Interviewer: The target is L-carnitine dehydrogenase from Hyphomicrobiales: MLDGIDFEPVFFAPFVSSVMTVEPNWGDHHGQLNAAYYGLLFDRAVDEAVFLVGLGPHRVESRSASFVTIEAHQRFLRELRVGQEVRVTLRLVNYDDKRMHLFQELHHAREGWIAATCEQIAQHVEAGTRRVAPFPDEVLERLALMKAAHGALPIPEGLGRPVNMPIRLS

The starting nanobody, numbered sequentially, is: QVQLVESGGGLVQAGDSLRLSCAASGRSFSDLALGWFRQAPGKERERVASIYWDGGFTDYADSVKGRFTISRDNAKRTLYLQMNTLKPEDTAVYYCAAQDYTGKVYWGQGTQVTVSS

Computed backbone of the complex, before any changes:
């Protein structure tokens, strides 16, 4: 049923994306990665990760499931520059019948430090209609396995952290 | 395609050390996420340790943290697991695993580690 996936239902924890390189056209005039392109890196990693549970572009011809991000919170921790190689880790924090709660960390590929994080809610939509719908049963089964594997990880630093700056009231 | 061959398993006494090796062939080794998993009789296969890239990110199960060390040598295309202070509950078949960027997981055949009291 799930093309390209080894049938043993064991998930690495966390998921780790392929290597991506910060491209020249993503840099500002100082060669620093523009904030908008952080989202692109996170999106590419989500696409790779959801393939493991049976979602994504490889399923398009059969009315395969798709998703939209409905909430996202990004933190920018350390600058990236054009030419640097990166990888994204992704954890499935939780899910329900139509949504996934994901936490991602953007790492320098060789040195391992975290440049940014993205916490998001992704919601399943049917590819043809774009209407919200429950995940197919086989996707839910894989989500359960992924959550079990990822649930053994320590709670990520910054999970659930709101945007906050203490305000002095005087 | 990735092929993985484990070695270094055996029978040891509690408190001893043992080093497992996993030789990889095929695709670019440095692009693989690598890990050790184990399965004891009557139990589910469990993650022991994972290592990504040139060793910049590692992760360990709580039961082995501080005792086991995962490492990789990209030039030799080899993954290692150094197991110190072994306990009888570490007895299991240990599997080397690799995952490529498409999410496909490749497994070795496993190597038996037995820790006697």

Designer: Every structure and binding effect here is computed by a prediction model, not measured.

Interviewer: What happens with the binder's glycine 35 to tryptophan in CDR1, tyrosine 52 to phenylalanine in CDR2 and glutamine 99 to valine in CDR3?

Designer: The start has no reliable pose, so their original contacts are unknown. Predicted affinity is lower, and the pose remains uncertain.

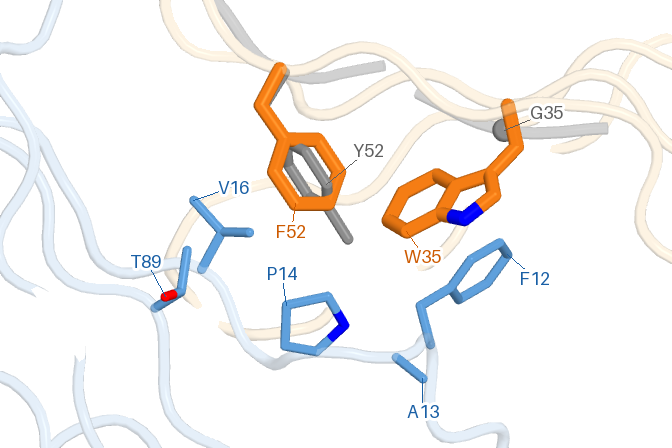
Substitutions at binder positions 35 and 52 (old side chains gray, new orange), with target Phe12, Pro14 and Val16 (blue). Each close-up shows one of several predicted models, with close polar atoms joined by dashes; only those that persist from model to model count as bonds in the text.

Interviewer: And alanine 33 to glycine, glycine 35 to alanine and serine 50 to alanine?

Designer: These also lack known partners. The design is expected to be a weaker binder, with no dependable pose to explain why.

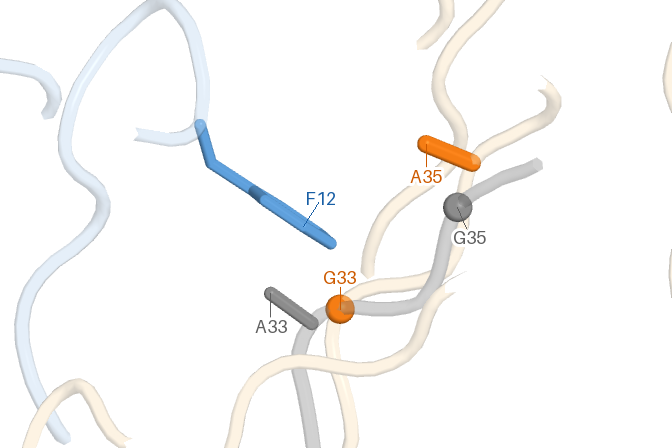
Alanine 33 to glycine and glycine 35 to alanine, with target Phe12.

Interviewer: What about alanine 33 to arginine with tryptophan 53 to arginine?

Designer: Neither old residue has established contacts. Predicted affinity is lower, and the added positive charges leave the placement unresolved.

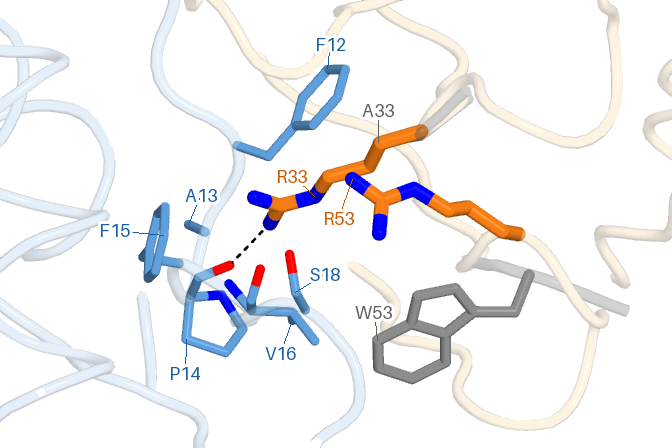
Arginine substitutions at 33 and 53, the old binder overlaid on the new pose, with target Phe12 through Val16.

Interviewer: Tryptophan 53 to alanine, alone?

Designer: That removes a large CDR2 ring whose partners are unknown. A weaker binder is expected, still without a trustworthy pose.

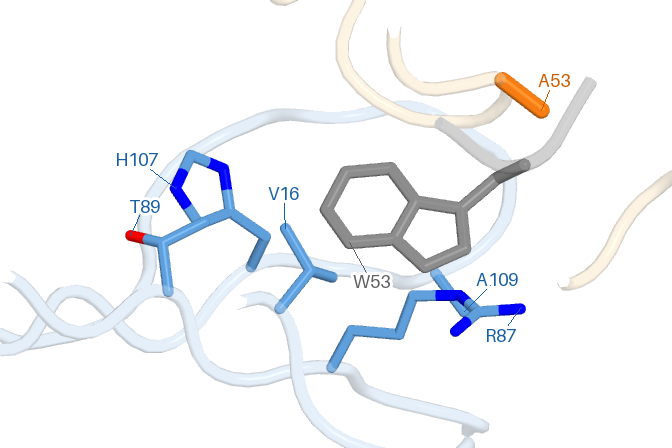
Tryptophan 53 to alanine, with target Val16, Arg87 and Thr89.

Interviewer: Glycine 35 to asparagine?

Designer: This adds a polar side chain where no contact is established. Predicted affinity is lower. All three replacements of Gly35 appear in poorer designs, so space may be tight, though no reliable structure shows it.

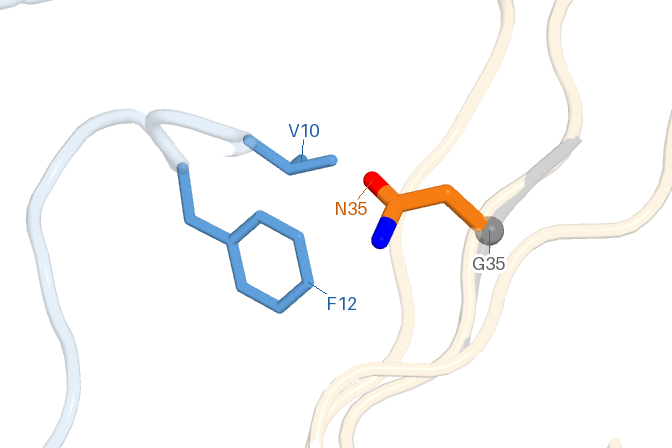
Glycine 35 to asparagine, the old binder overlaid on the new pose, with target Val10 and Phe12.

Interviewer: And tryptophan 53 to asparagine?

Designer: Again, the ring's contacts are unknown. This is expected to be a weaker binder, with an uncertain pose. The start remains the running best.

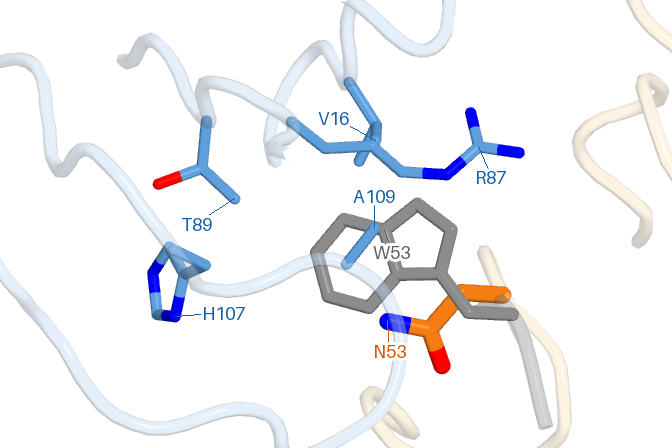
Tryptophan 53 to asparagine, with target Val16, Arg87 and Thr89.

Interviewer: In CDR3, how about tyrosine 101 to lysine and threonine 102 to arginine?

Designer: Neither has a known partner beforehand. Predicted affinity is higher, and this becomes the running best, now with a credible pose. Both new residues graze target Phe51, and Lys101 also brushes target Ser18. Such faint contacts don't explain the gain.

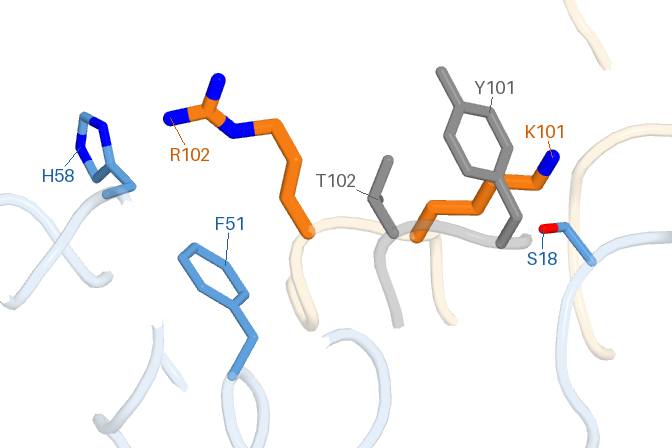
Tyrosine 101 to lysine and threonine 102 to arginine, with target Ser18 and Phe51.

Interviewer: From there, tryptophan 53 to arginine, phenylalanine 57 to tyrosine and valine 105 to glycine?

Designer: Trp53 rests against target Val16 and Arg87 and hydrogen-bonds to the Ser17 backbone. Phe57 lies on target Val16 and Thr89, and Val105 grazes target Glu8. The design is expected to be a stronger binder and becomes the running best. Arg53 only brushes Val16, Gly105 skims Glu8 and Val10, and binder Tyr52 loses a hydrogen bond to the target's Ala13 backbone. Tyr57, however, adds packing on Pro14 and Arg87. That wider coverage may compensate, but no substitution is isolated.

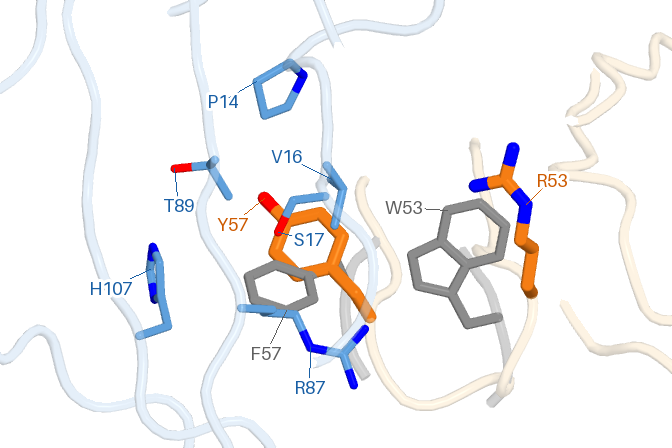
Phenylalanine 57 to tyrosine and tryptophan 53 to arginine, with target Pro14, Val16, Arg87 and Thr89.

Interviewer: What of tyrosine 52 to leucine and arginine 102 to aspartate?

Designer: Tyr52 sits against target Phe12 and Val16 and hydrogen-bonds to the Pro14 backbone, while Arg102 grazes target Phe51. Predicted affinity is lower. Leu52 meets Val16 and Arg87, and Asp102 still skims Phe51. Leucine's side chain cannot hydrogen-bond, which may outweigh new packing by binder Ala97 and Trp107, though the charge reversal could also matter.

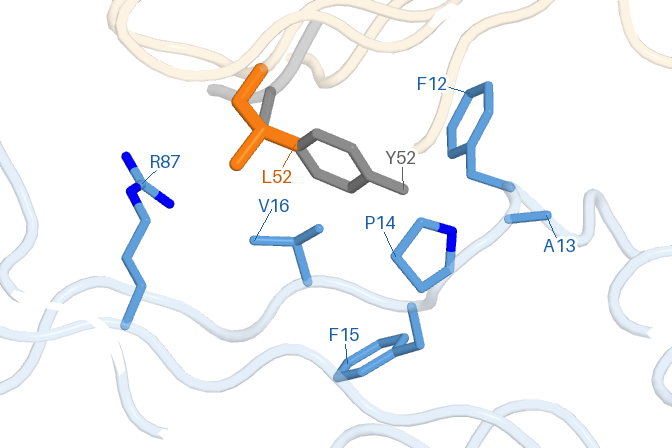
Tyrosine 52 to leucine, with target Phe12, Pro14, Val16 and Arg87.

Interviewer: Alanine 33 to serine, aspartate 54 to serine and glycine 103 to histidine?

Designer: Ala33 contacts target Phe12, Asp54 forms a salt bridge with target Arg87, and Gly103 brushes target Leu52. A weaker binder is expected. Ser33 keeps Phe12, and His103 gains target Phe15, firmer packing on Leu52 and a hydrogen bond to Glu48. But binder Gln99 leaves Leu52, and Ser54 holds Arg87 only through a backbone hydrogen bond. Losing the charge pair is one plausible cost.

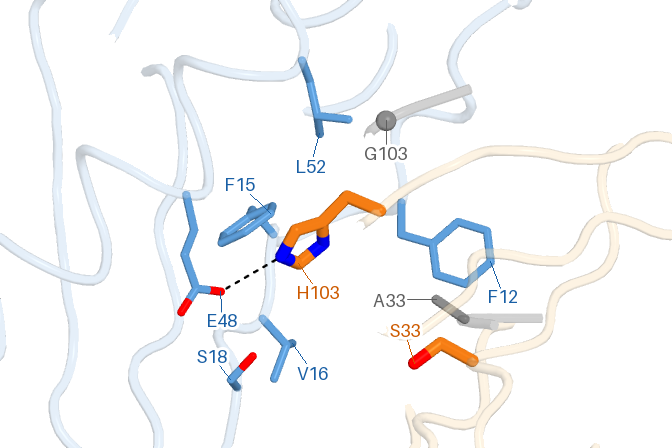
Glycine 103 to histidine and alanine 33 to serine, with target Phe12, Phe15, Glu48 and Leu52.

Interviewer: Lysine 101 to arginine?

Designer: Lys101 makes only glancing contact with target Phe51. Predicted affinity is essentially unchanged, so the running best stays. Arg101 skims target Ser18 and Leu52, suggesting a peripheral position where either positive side chain serves.

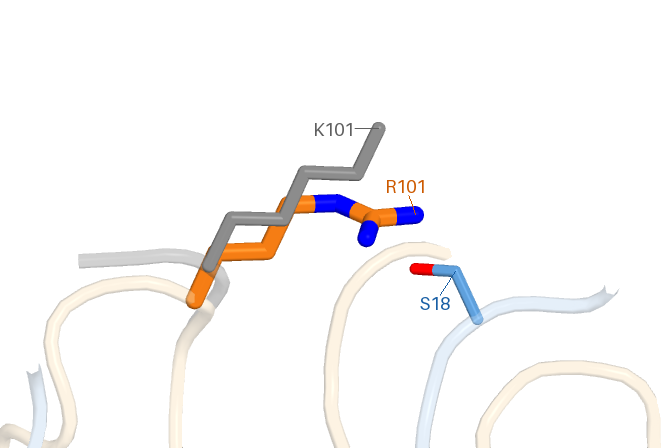
Lysine 101 to arginine, with target Ser18.

Interviewer: Leucine 34 to serine, arginine 102 to valine and glycine 103 to lysine?

Designer: The old residues lightly touch target Phe12, Phe51 and Leu52, respectively. This is expected to be a much weaker binder. Ser34 and Val102 keep those light contacts, while Lys103 lies against target Phe15, Phe51 and Leu52 and forms a salt bridge with Glu48. The contacts don't account for the drop. Position 34 usually faces a nanobody's core, so serine might unsettle the fold.

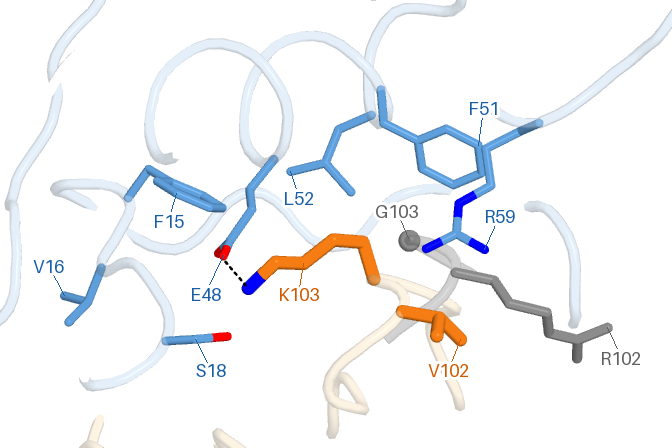
Glycine 103 to lysine and arginine 102 to valine, with target Phe15, Glu48, Phe51 and Leu52.

Interviewer: Lysine 101 to leucine and arginine 102 to phenylalanine?

Designer: Both old residues just reach target Phe51. Predicted affinity is far lower. Leu101 has no steady partner, and Phe102 merely grazes target Phe7 and Phe51. Two charges give way to hydrophobic groups that find little burial, so this loop may prefer positive residues.

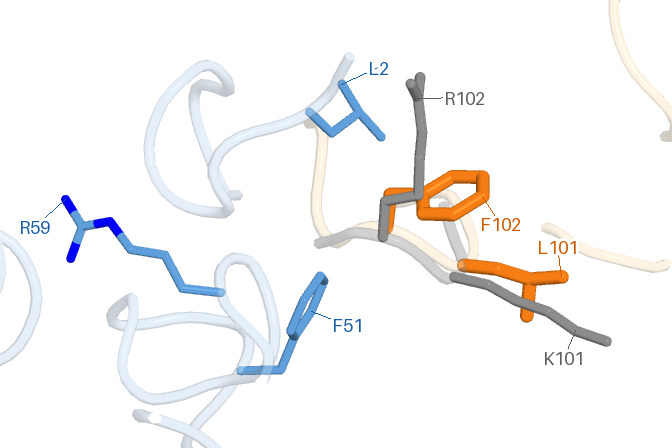
Lysine 101 to leucine and arginine 102 to phenylalanine, with target Leu2, Phe51 and Arg59.

Interviewer: What about alanine 33 to arginine, this time alone?

Designer: Ala33 rests on target Phe12. The design is expected to be a much stronger binder and becomes the running best. Arg33 keeps Phe12, adds target Val16 and hydrogen-bonds to the Pro14 backbone. Binder Gln99 leaves target Leu52, but Arg102 settles on target Phe7 and Gly103 forms a backbone hydrogen bond with target Val10. Arginine's long stem and polar tip probably suit a hydrophobic loop with exposed carbonyls. It fared poorly alongside Arg53 earlier, so its benefit seems to depend on the intervening substitutions.

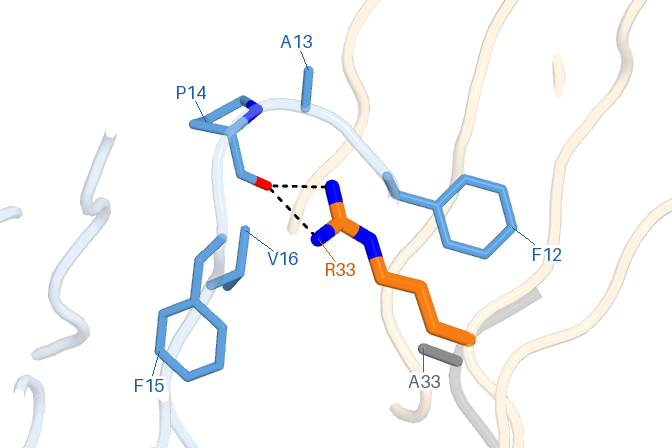
Alanine 33 to arginine, with target Phe12, Pro14 and Val16.

Interviewer: Next, arginine 33 to isoleucine, aspartate 59 to isoleucine and alanine 98 to isoleucine?

Designer: Arg33 holds the contacts just described. Asp59 brushes target Ala13 and Pro14, and Ala98 brushes target Val10 and Phe12. Predicted affinity is much lower, and no reliable pose survives. Isoleucine cannot supply arginine's hydrogen bond, and the added bulk elsewhere may also interfere.

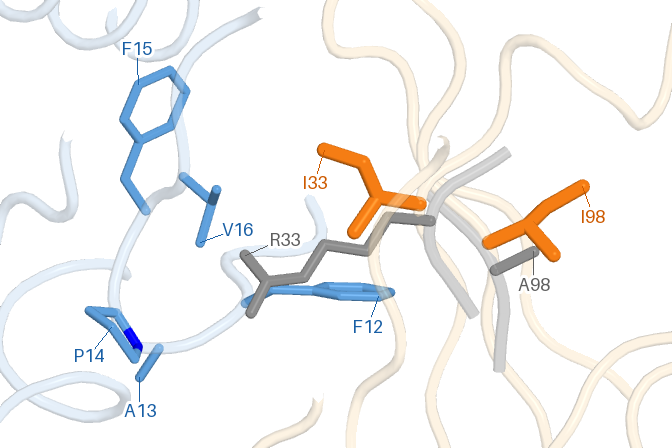
Isoleucine substitutions at 33 and 98, with target Phe12 through Val16.

Interviewer: Tyrosine 52 to phenylalanine, tyrosine 57 to phenylalanine and glycine 105 to valine?

Designer: Tyr52 now lies along target Val16, Ser17 and Ser18, hydrogen-bonding to the Ser18 backbone. Tyr57 covers target Pro14, Val16, Arg87 and Thr89, and Gly105 pairs backbone to backbone with target Glu8. A far weaker binder is expected. Phe52 meets Val16 and Arg87 without a hydrogen bond, Phe57 loses Arg87, and Val105 only skims Glu8 and Val10. Binder Gln99 and Gly103 lose their hydrogen bonds to Val10, and Arg102 leaves target Phe7. The missing hydroxyls and loosened CDR3 may both contribute.

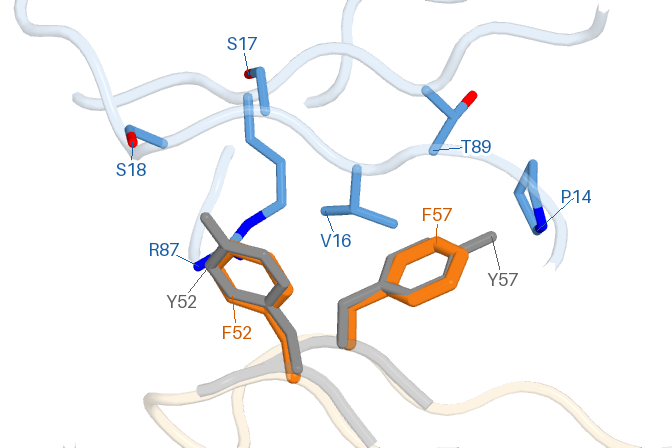
Phenylalanine substitutions at 52 and 57, with target Pro14, Val16, Ser18 and Arg87.

Interviewer: And glycine 103 to serine with tyrosine 106 to asparagine?

Designer: Gly103 has its backbone bond to target Val10, which Tyr106 grazes. Predicted affinity is lower. Ser103 still hydrogen-bonds to Val10 and meets target Leu52, Asn106 contacts target Asp6 and Phe7, and binder Arg45 gains a salt bridge to target Glu8. However, binder Arg102 and Lys104 leave Phe7, and Tyr57 leaves target Pro14. Glycine's flexibility may matter, although it is never replaced alone.

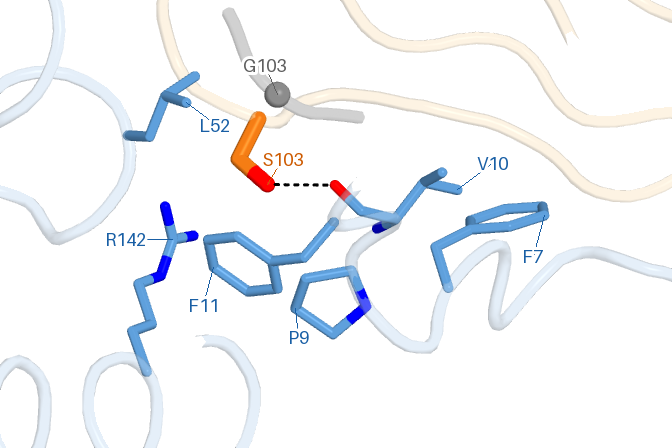
Glycine 103 to serine, with target Phe7, Val10 and Leu52.

Interviewer: Which design is best overall?

Designer: The one carrying Arg33, Arg53, Tyr57, Lys101, Arg102 and Gly105, with a confident modelled interface and far higher predicted affinity than the start: QVQLVESGGGLVQAGDSLRLSCAASGRSFSDLRLGWFRQAPGKERERVASIYRDGGYTDYADSVKGRFTISRDNAKRTLYLQMNTLKPEDTAVYYCAAQDKRGKGYWGQGTQVTVSS

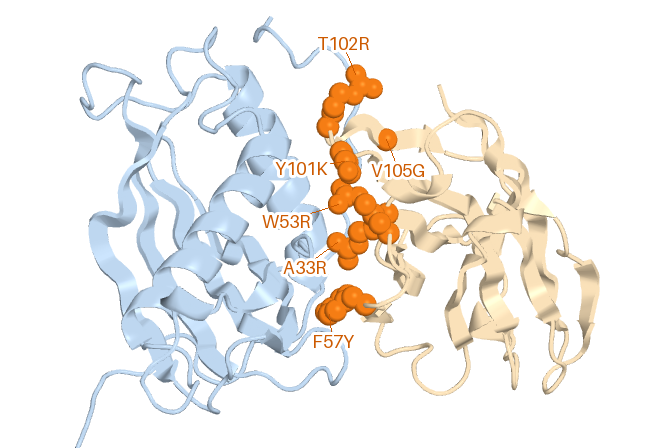
The final complex, target pale blue and binder pale orange, with side chains differing from the start as orange spheres.

Interviewer: So what does this target want from a binder?

Designer: The predictions favor covering its loop from Phe7 to Ser18 with both packing and backbone hydrogen bonds. Target Phe12 is surrounded by binder Arg33, Phe37, Ser50, Ala97 and Gln99, and target Val10 meets Trp107. Arginine at 33 has the clearest individual support, given the other retained substitutions.

In CDR2, they favor tyrosines at 52 and 57 over target Val16, with Asp54 opposite target Arg87. In CDR3, they favor a positive residue at 101, Arg102 and Lys104 against target Phe7, Gln99 bonding to the Val10 backbone, and glycines at 103 and 105 pairing with target Val10 and Glu8.

They disfavor removing those tyrosine hydroxyls, making 101 and 102 hydrophobic, or enlarging the glycines at 35, 103 and 105, though most of that evidence comes from combined substitutions. Extra contacts with target Glu48 and Leu52 are not enough to raise predicted affinity in these designs.